# Mutating a minibinder against an Acidobacteriota PadR-domain protein

The target is the transcription regulator PadR N-terminal domain-containing protein from Acidobacteriota.

Target sequence: MDFKRTDTTVSEYEFPALSGIEFLVMDLLERNGEMFGLEMVEMSDGELKKGTVYVTLGRMVDKGLLDSRTEDEDAASQGQKRLYLPTEYGKRVFKAQEIALKYLNMGAW

Starting binder sequence: MSKSKKEKIFKIIQDVVLLVIDSGDVDEEELEEIIKELIKELKKAGGKVNEAEIKEIAKELKRKLKKKKKK

Folding the sequences together gives this model.
């Protein structure tokens, strides 16, 4: 995945790459494996809210950070149970931000 | 350090780390050494680095890593 496509705007505009909520979602998924949105809400200690979690997850899927899927054998269950897991790109983004936070906090700036 | 300056430094570290990880040849200990060198470079530059310089830094760090790993 190269960031050298057209011009210089690809990576400059985002800060941080994951919002606080997006980072929490990734942390939950890295610790627990694939999860339903409601499981994330339950395990988040109130940081994720039932009313907004699916908007956040949808945007993360749109950004290429997560994959989601439903039970393909059961067309009647669409929209009720979606499993989410990180993409390879999402894992890299999460790790880069985790490390950057670690060293920013440790650095005497 | 101001909030804006802190945010710029964080973004630079994040971008360089992502580029290094994307290359696929680095474990966590090696990445830590790269980050320490990155911090030294940023302090020398006074914390001002544009996107072209970020790409150059990532390229240099990747090259340094390749050299160390092969030897």
């Amino acid at each position: 995945m190269d960031f050298k496509r057209t011009d210089t705007t690809v990576s400059e505009y985002e800060f941080p790459a994951l919002s606080g909520i997006e980072f929490l979602v990734m942390d939950l998924l890295e610790r627990n494996g694939e999860m339903f949105g409601l499981e994330m809400v339950e395990m988040s200690d109130g940081e994720l809210k039932k009313g907004t979690v699916y908007v956040t997850l949808g945007r993360m899927v749109d950004k290429g950070l997560l994959d989601s899927r439903t039970e393909d054998e059961d067309a009647a269950s669409q929209g009720q149970k979606r499993l989410y897991l990180p993409t390879e790109y999402g894992k890299r983004v999460f790790k880069a931000q985790e490390i950057a936070l670690k060293y920013l906090n440790m650095g005497a700036w | 350090m101001s909030k804006s300056k802190k945010e710029k430094i964080f973004k630079i570290i994040q971008d360089v780390v992502l580029l290094v990880i994307d290359s696929g040849d680095v474990d966590e200990e090696e990445l830590e050494e790269i980050i320490k060198e990155l911090i030294k470079e940023l302090k020398k530059a006074g914390g001002k680095v544009n996107e072209a310089e970020i790409k150059e830094i990532a390229k240099e760090l990747k090259r340094k890593l390749k050299k160390k790993k092969k030897k």

All structures and binding effects here are predictions, obtained by scoring modelled interfaces rather than by measurement.

## Design 1: K11Y+D22Q

K11Y+D22Q is predicted to bind worse than the starting binder. Both mutations remove a charge from the binder's first helix. Neither sequence docks convincingly, so we have no reliable contacts to explain the difference, and the start remains the running best.

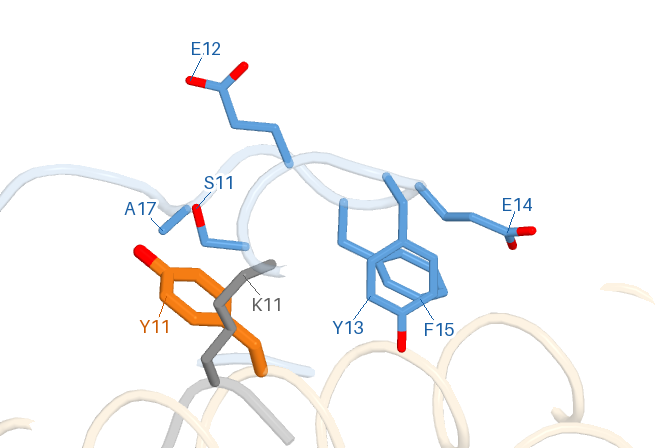
K11Y near target Y13, E14 and F15, with the old side chain in gray, the new one in orange and target residues in blue. In every panel, a dashed line is a polar contact in that particular model; some don't hold up in repeat predictions, and the text doesn't count them.

## Design 2: I21K

I21K, also in the first helix, is expected to hurt. It trades a branched hydrocarbon for a flexible, positively charged side chain. Losing hydrophobic surface could matter, but the binder's placement is too uncertain to say. We keep I21.

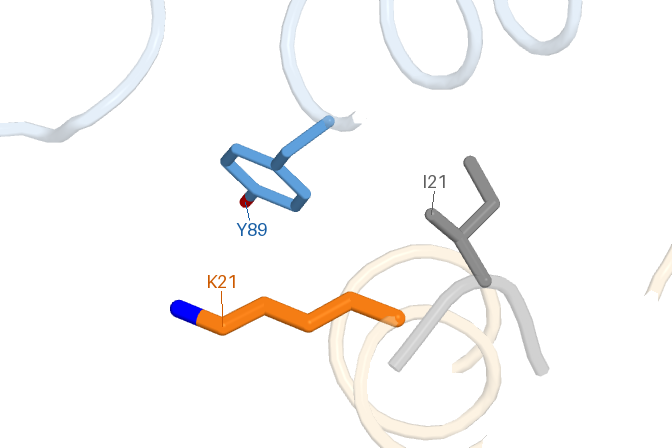
I21K shown with target Y89.

## Design 3: E51K

Reversing a charge in the third helix with E51K is predicted to be neutral. The binder still finds no dependable orientation on the target, and the mutation is not carried forward.

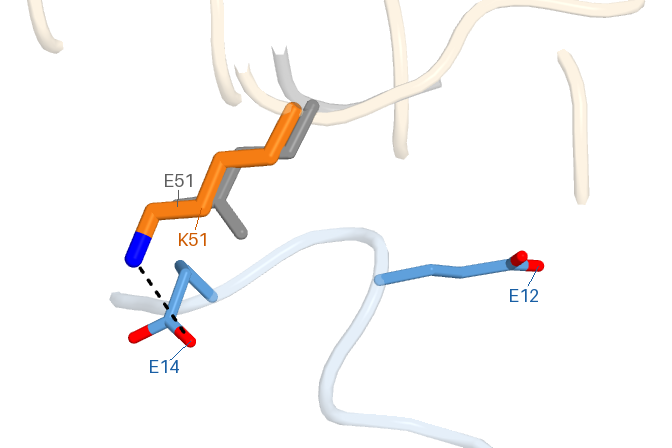
I21's fellow binder position 51 carrying E51K, shown with target E12 and E14.

## Design 4: I35F

I35F, in the second helix, is inferior to the start by the score. The position stays hydrophobic but becomes larger and aromatic. With neither version reliably docked, the contacts offer no explanation, and I35 stays.

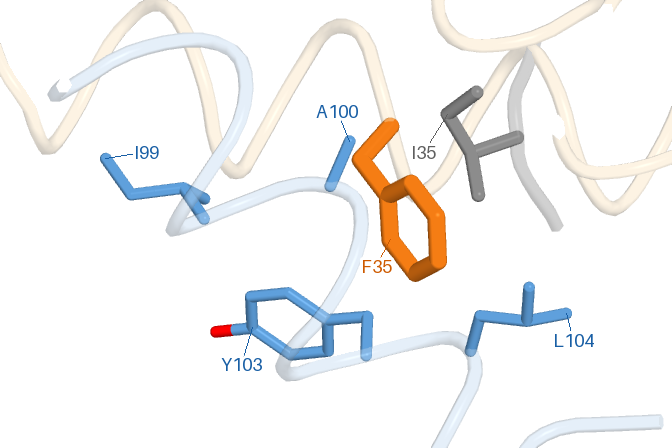
I35F beside target I99, A100, Y103 and L104.

## Design 5: E7N+I13F

The pair E7N+I13F is predicted to be deleterious. The first helix loses an acid and gains an aromatic ring, and docking remains unresolved. We cannot separate the two effects, and neither mutation is kept.

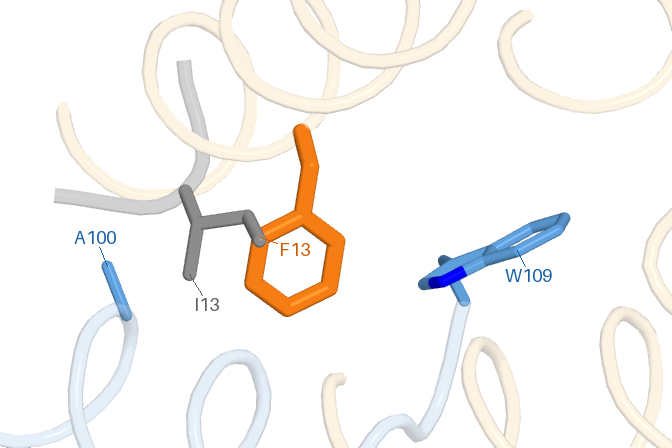
I13F with target A100 and W109.

## Design 6: I13D+L19Q

I13D+L19Q is also predicted to bind worse than the start. Two hydrophobic residues in the first helix become polar, and aspartate is a poor helix former. The cost could lie in folding or in the interface, but there is no trustworthy complex to tell us. Both are dropped.

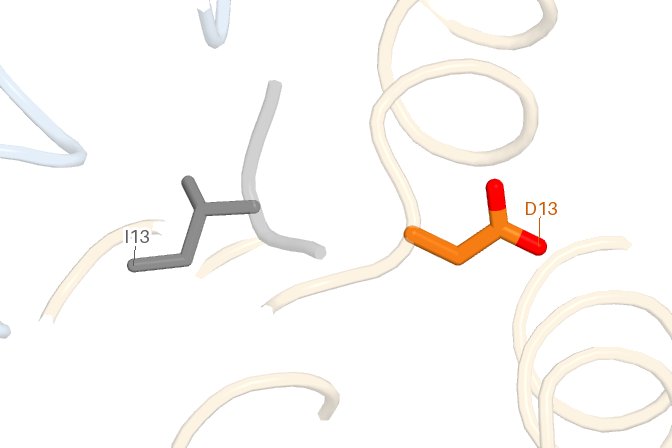
I13D on the binder, with no target residue close enough to draw.

## Design 7: V17W

V17W is expected to hurt. It puts the largest side chain in place of a compact one midway along the first helix. Crowding is plausible, though the uncertain placement leaves that a guess. The start is still the running best.

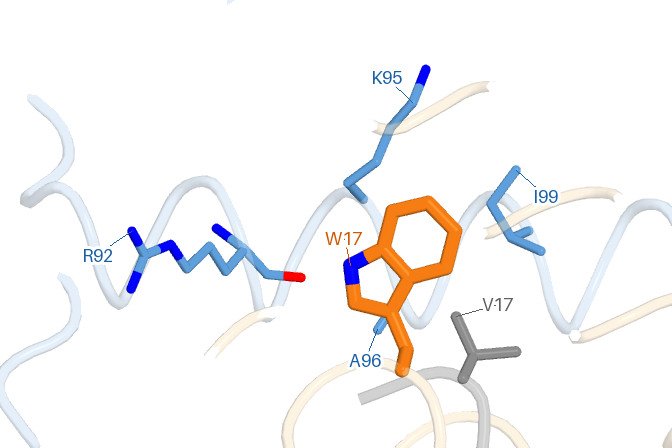
V17W near target R92, K95, A96 and I99.

## Design 8: V17A

V17A is predicted to be beneficial. The binder now settles into a credible pose, with its A17 resting against A96 on a target helix. Taken with the tryptophan result, this suggests a tight spot where a methyl group lets the helices approach closely. Alanine's stronger helix preference may also contribute. This becomes the running best.

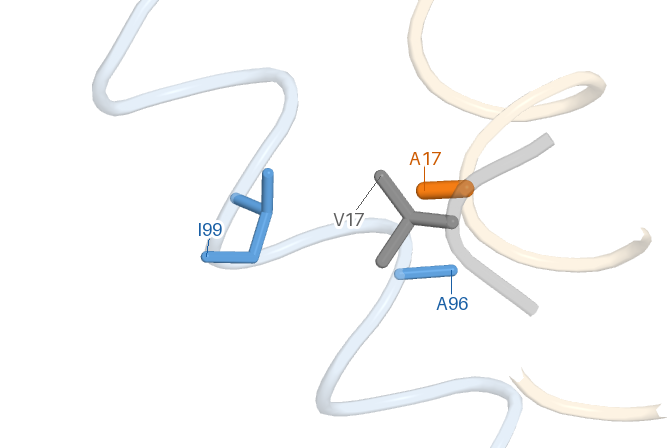
V17A opposite target A96 and I99.

## Design 9: Q14S

Q14S is far inferior to the V17A design by the score. In the first helix, Q14 only grazes target P16, A17, A96, Q97 and A100, yet with serine the well-defined pose disappears. Perhaps serine is too short to fill this space, or it weakens the helix. We retain Q14.

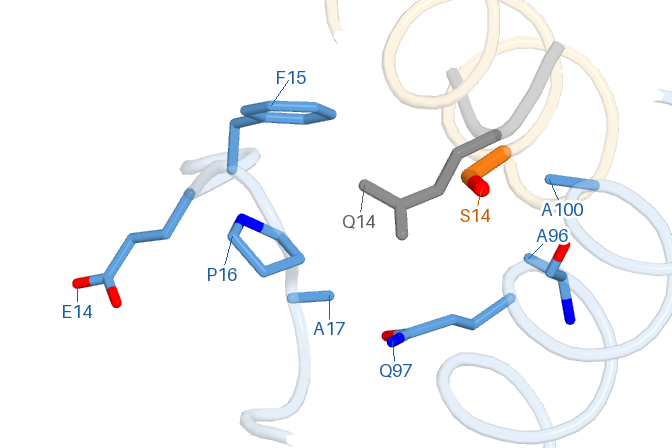
Q14S among target F15, P16, A17, A96, Q97 and A100.

## Design 10: K11R+I35P

K11R+I35P is predicted to be strongly deleterious. In the running best, binder K11 lies against target F15, and binder I35 against target I99 and Y103. The double mutant no longer docks reliably. Proline is the natural suspect, since it breaks backbone hydrogen bonding within a helix, but this design does not isolate it. Neither mutation is kept.

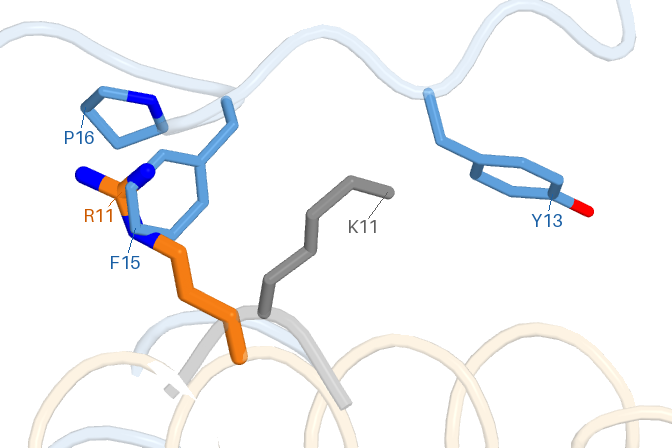
K11R next to target Y13, F15 and P16.

## Design 11: K43Q

K43Q, late in the second helix, is predicted to be neutral. Glutamine leans on the target's terminal W109 as lysine does, and binder Q14 gains packing against target A96. The positive charge seems dispensable, perhaps because either side chain can lay its methylene groups against the ring. The running best keeps K43.

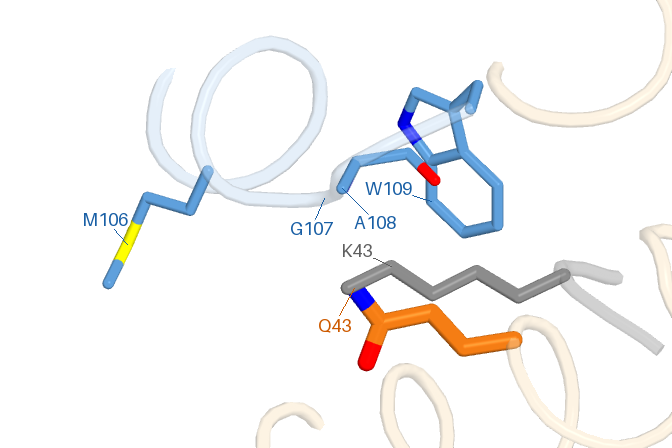
K43Q by the target's final residues, M106 through W109.

## Design 12: I35F

I35F, now on the V17A background, is predicted to bind worse than the running best. Phenylalanine meets target I99 and Y103 just as isoleucine does, and binder A17 picks up target I99. However, binder E32 loses its salt bridge to target K102 and its hydrogen bond to Y103, and binder K36 comes away from Y103. The bulkier ring appears to displace its neighbours' interactions, so I35 stays.

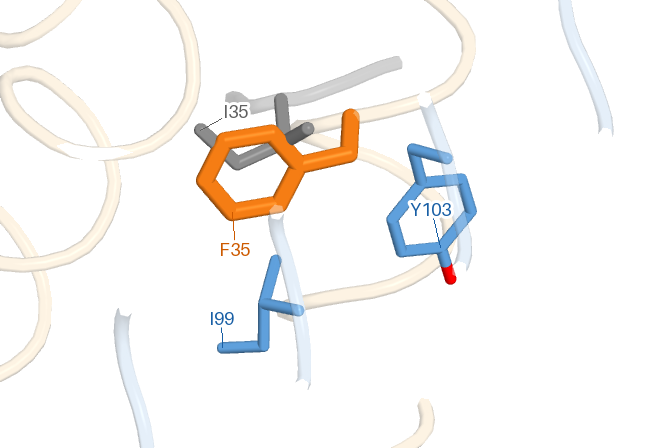
I35F against target I99 and Y103.

## Design 13: L31D

L31D is expected to hurt badly. In the second helix, L31 makes a hydrophobic contact with target I99, and with aspartate the binder has no clear placement. A short, charged side chain probably pays to shed water here while returning little packing. The mutation is discarded.

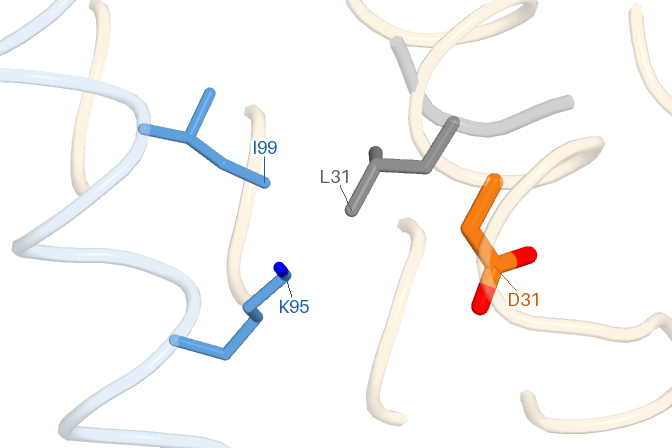
L31D near target K95 and I99.

## Design 14: L42I

L42I is inferior to the running best by the score. Both isomers touch target W109 from the second helix, but the distant binder I21 loses contact with target K95. Branching nearer the backbone may shift how the binder sits, although the contacts do not establish that. We keep L42.

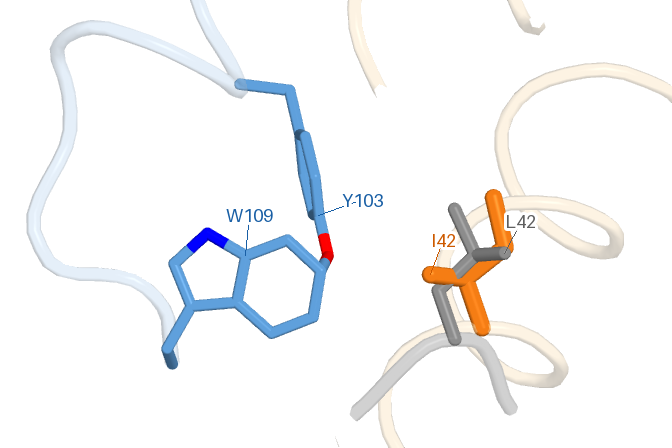
L42I with target Y103 and W109.

## Design 15: Q14Y

Q14Y is predicted to bind far better than the running best. Where glutamine only brushes the surface, tyrosine packs against target A17, A96 and Q97, spanning a loop and a helix. The small alanines probably leave room for a broad ring, which also fits the poor result with serine. V17A+Q14Y is the new running best.

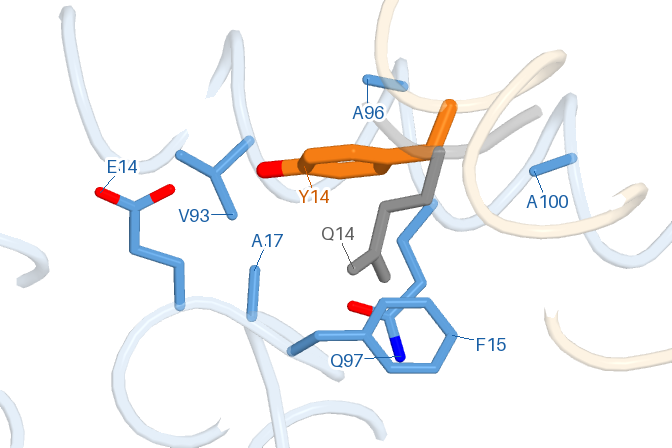
Q14Y surrounded by target F15, A17, V93, A96, Q97 and A100.

## Design 16: I13M+L18Y

I13M+L18Y is predicted to be beneficial. Binder I13 contacts target A100, and the longer, flexible methionine extends to Y103 and L104 as well. Further along the first helix, L18 lies on target R92 and A96. Tyrosine keeps these, adds Y89 and V93, and hydrogen-bonds to R92. Binder D22 also gains packing on target R92, and binder L31 on target I99. Both mutations broaden the interface, so neither can take sole credit, and both are kept.

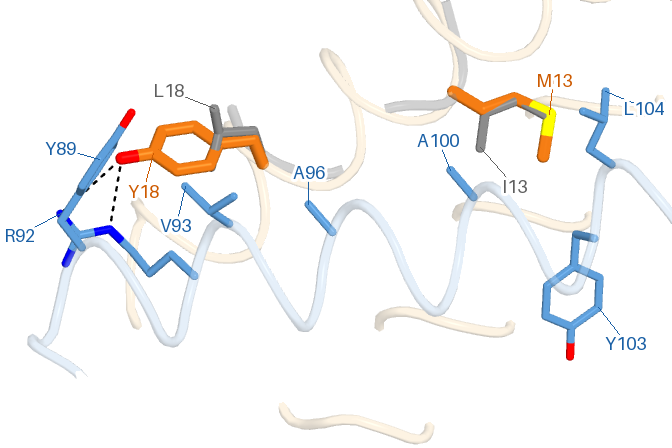
L18Y and I13M along target Y89, R92, V93, A96, A100, Y103 and L104.

## The final design

The best design overall is I13M+Q14Y+V17A+L18Y. It is predicted to bind far better than the start, and its interface is modelled with confidence.

Final binder sequence: MSKSKKEKIFKIMYDVAYLVIDSGDVDEEELEEIIKELIKELKKAGGKVNEAEIKEIAKELKRKLKKKKKK

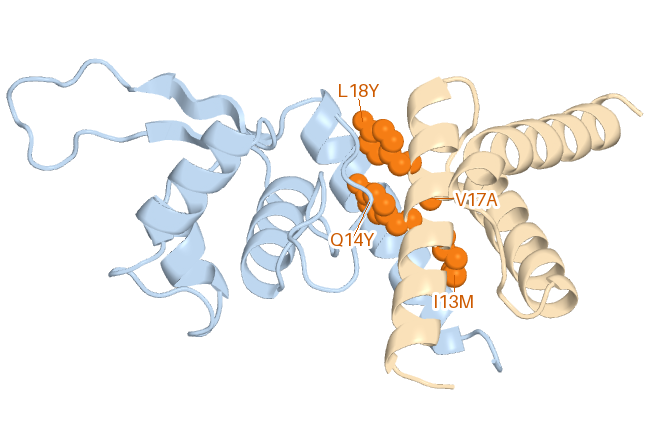
The final complex, with the target in pale blue, the binder in pale orange and the mutated side chains as orange spheres.

## What this target wants from a binder

The predictions favor two binder helices lying along the target helix from Y89 to L104, with further contacts on the Y13–A17 loop and the terminal W109.

On the binder's first helix, the clearest preferences are a small residue at position 17, facing target A96, and a large aromatic at 14, between the target's loop and helix. Methionine at 13 and tyrosine at 18 are favored as a pair. In the final model, binder F10 covers target F15, Q97, A100, L101 and L104, though it is never varied.

On the second helix, the predictions favor aliphatic side chains: L31 against target I99, I35 against I99 and Y103, and L42 against W109. Position 43 accepts lysine or glutamine.

Polar contacts border this hydrophobic core. Binder D22, E28 and E32 form modelled salt bridges with target R92, K95 and K102 respectively, while binder K11 and D15 hydrogen-bond to target Y13. None is tested alone.

The predictions argue against bulk at binder position 17, serine at 14, lysine at 21, aspartate at 31, phenylalanine at 35 and isoleucine at 42. Proline within the second helix is probably best avoided too.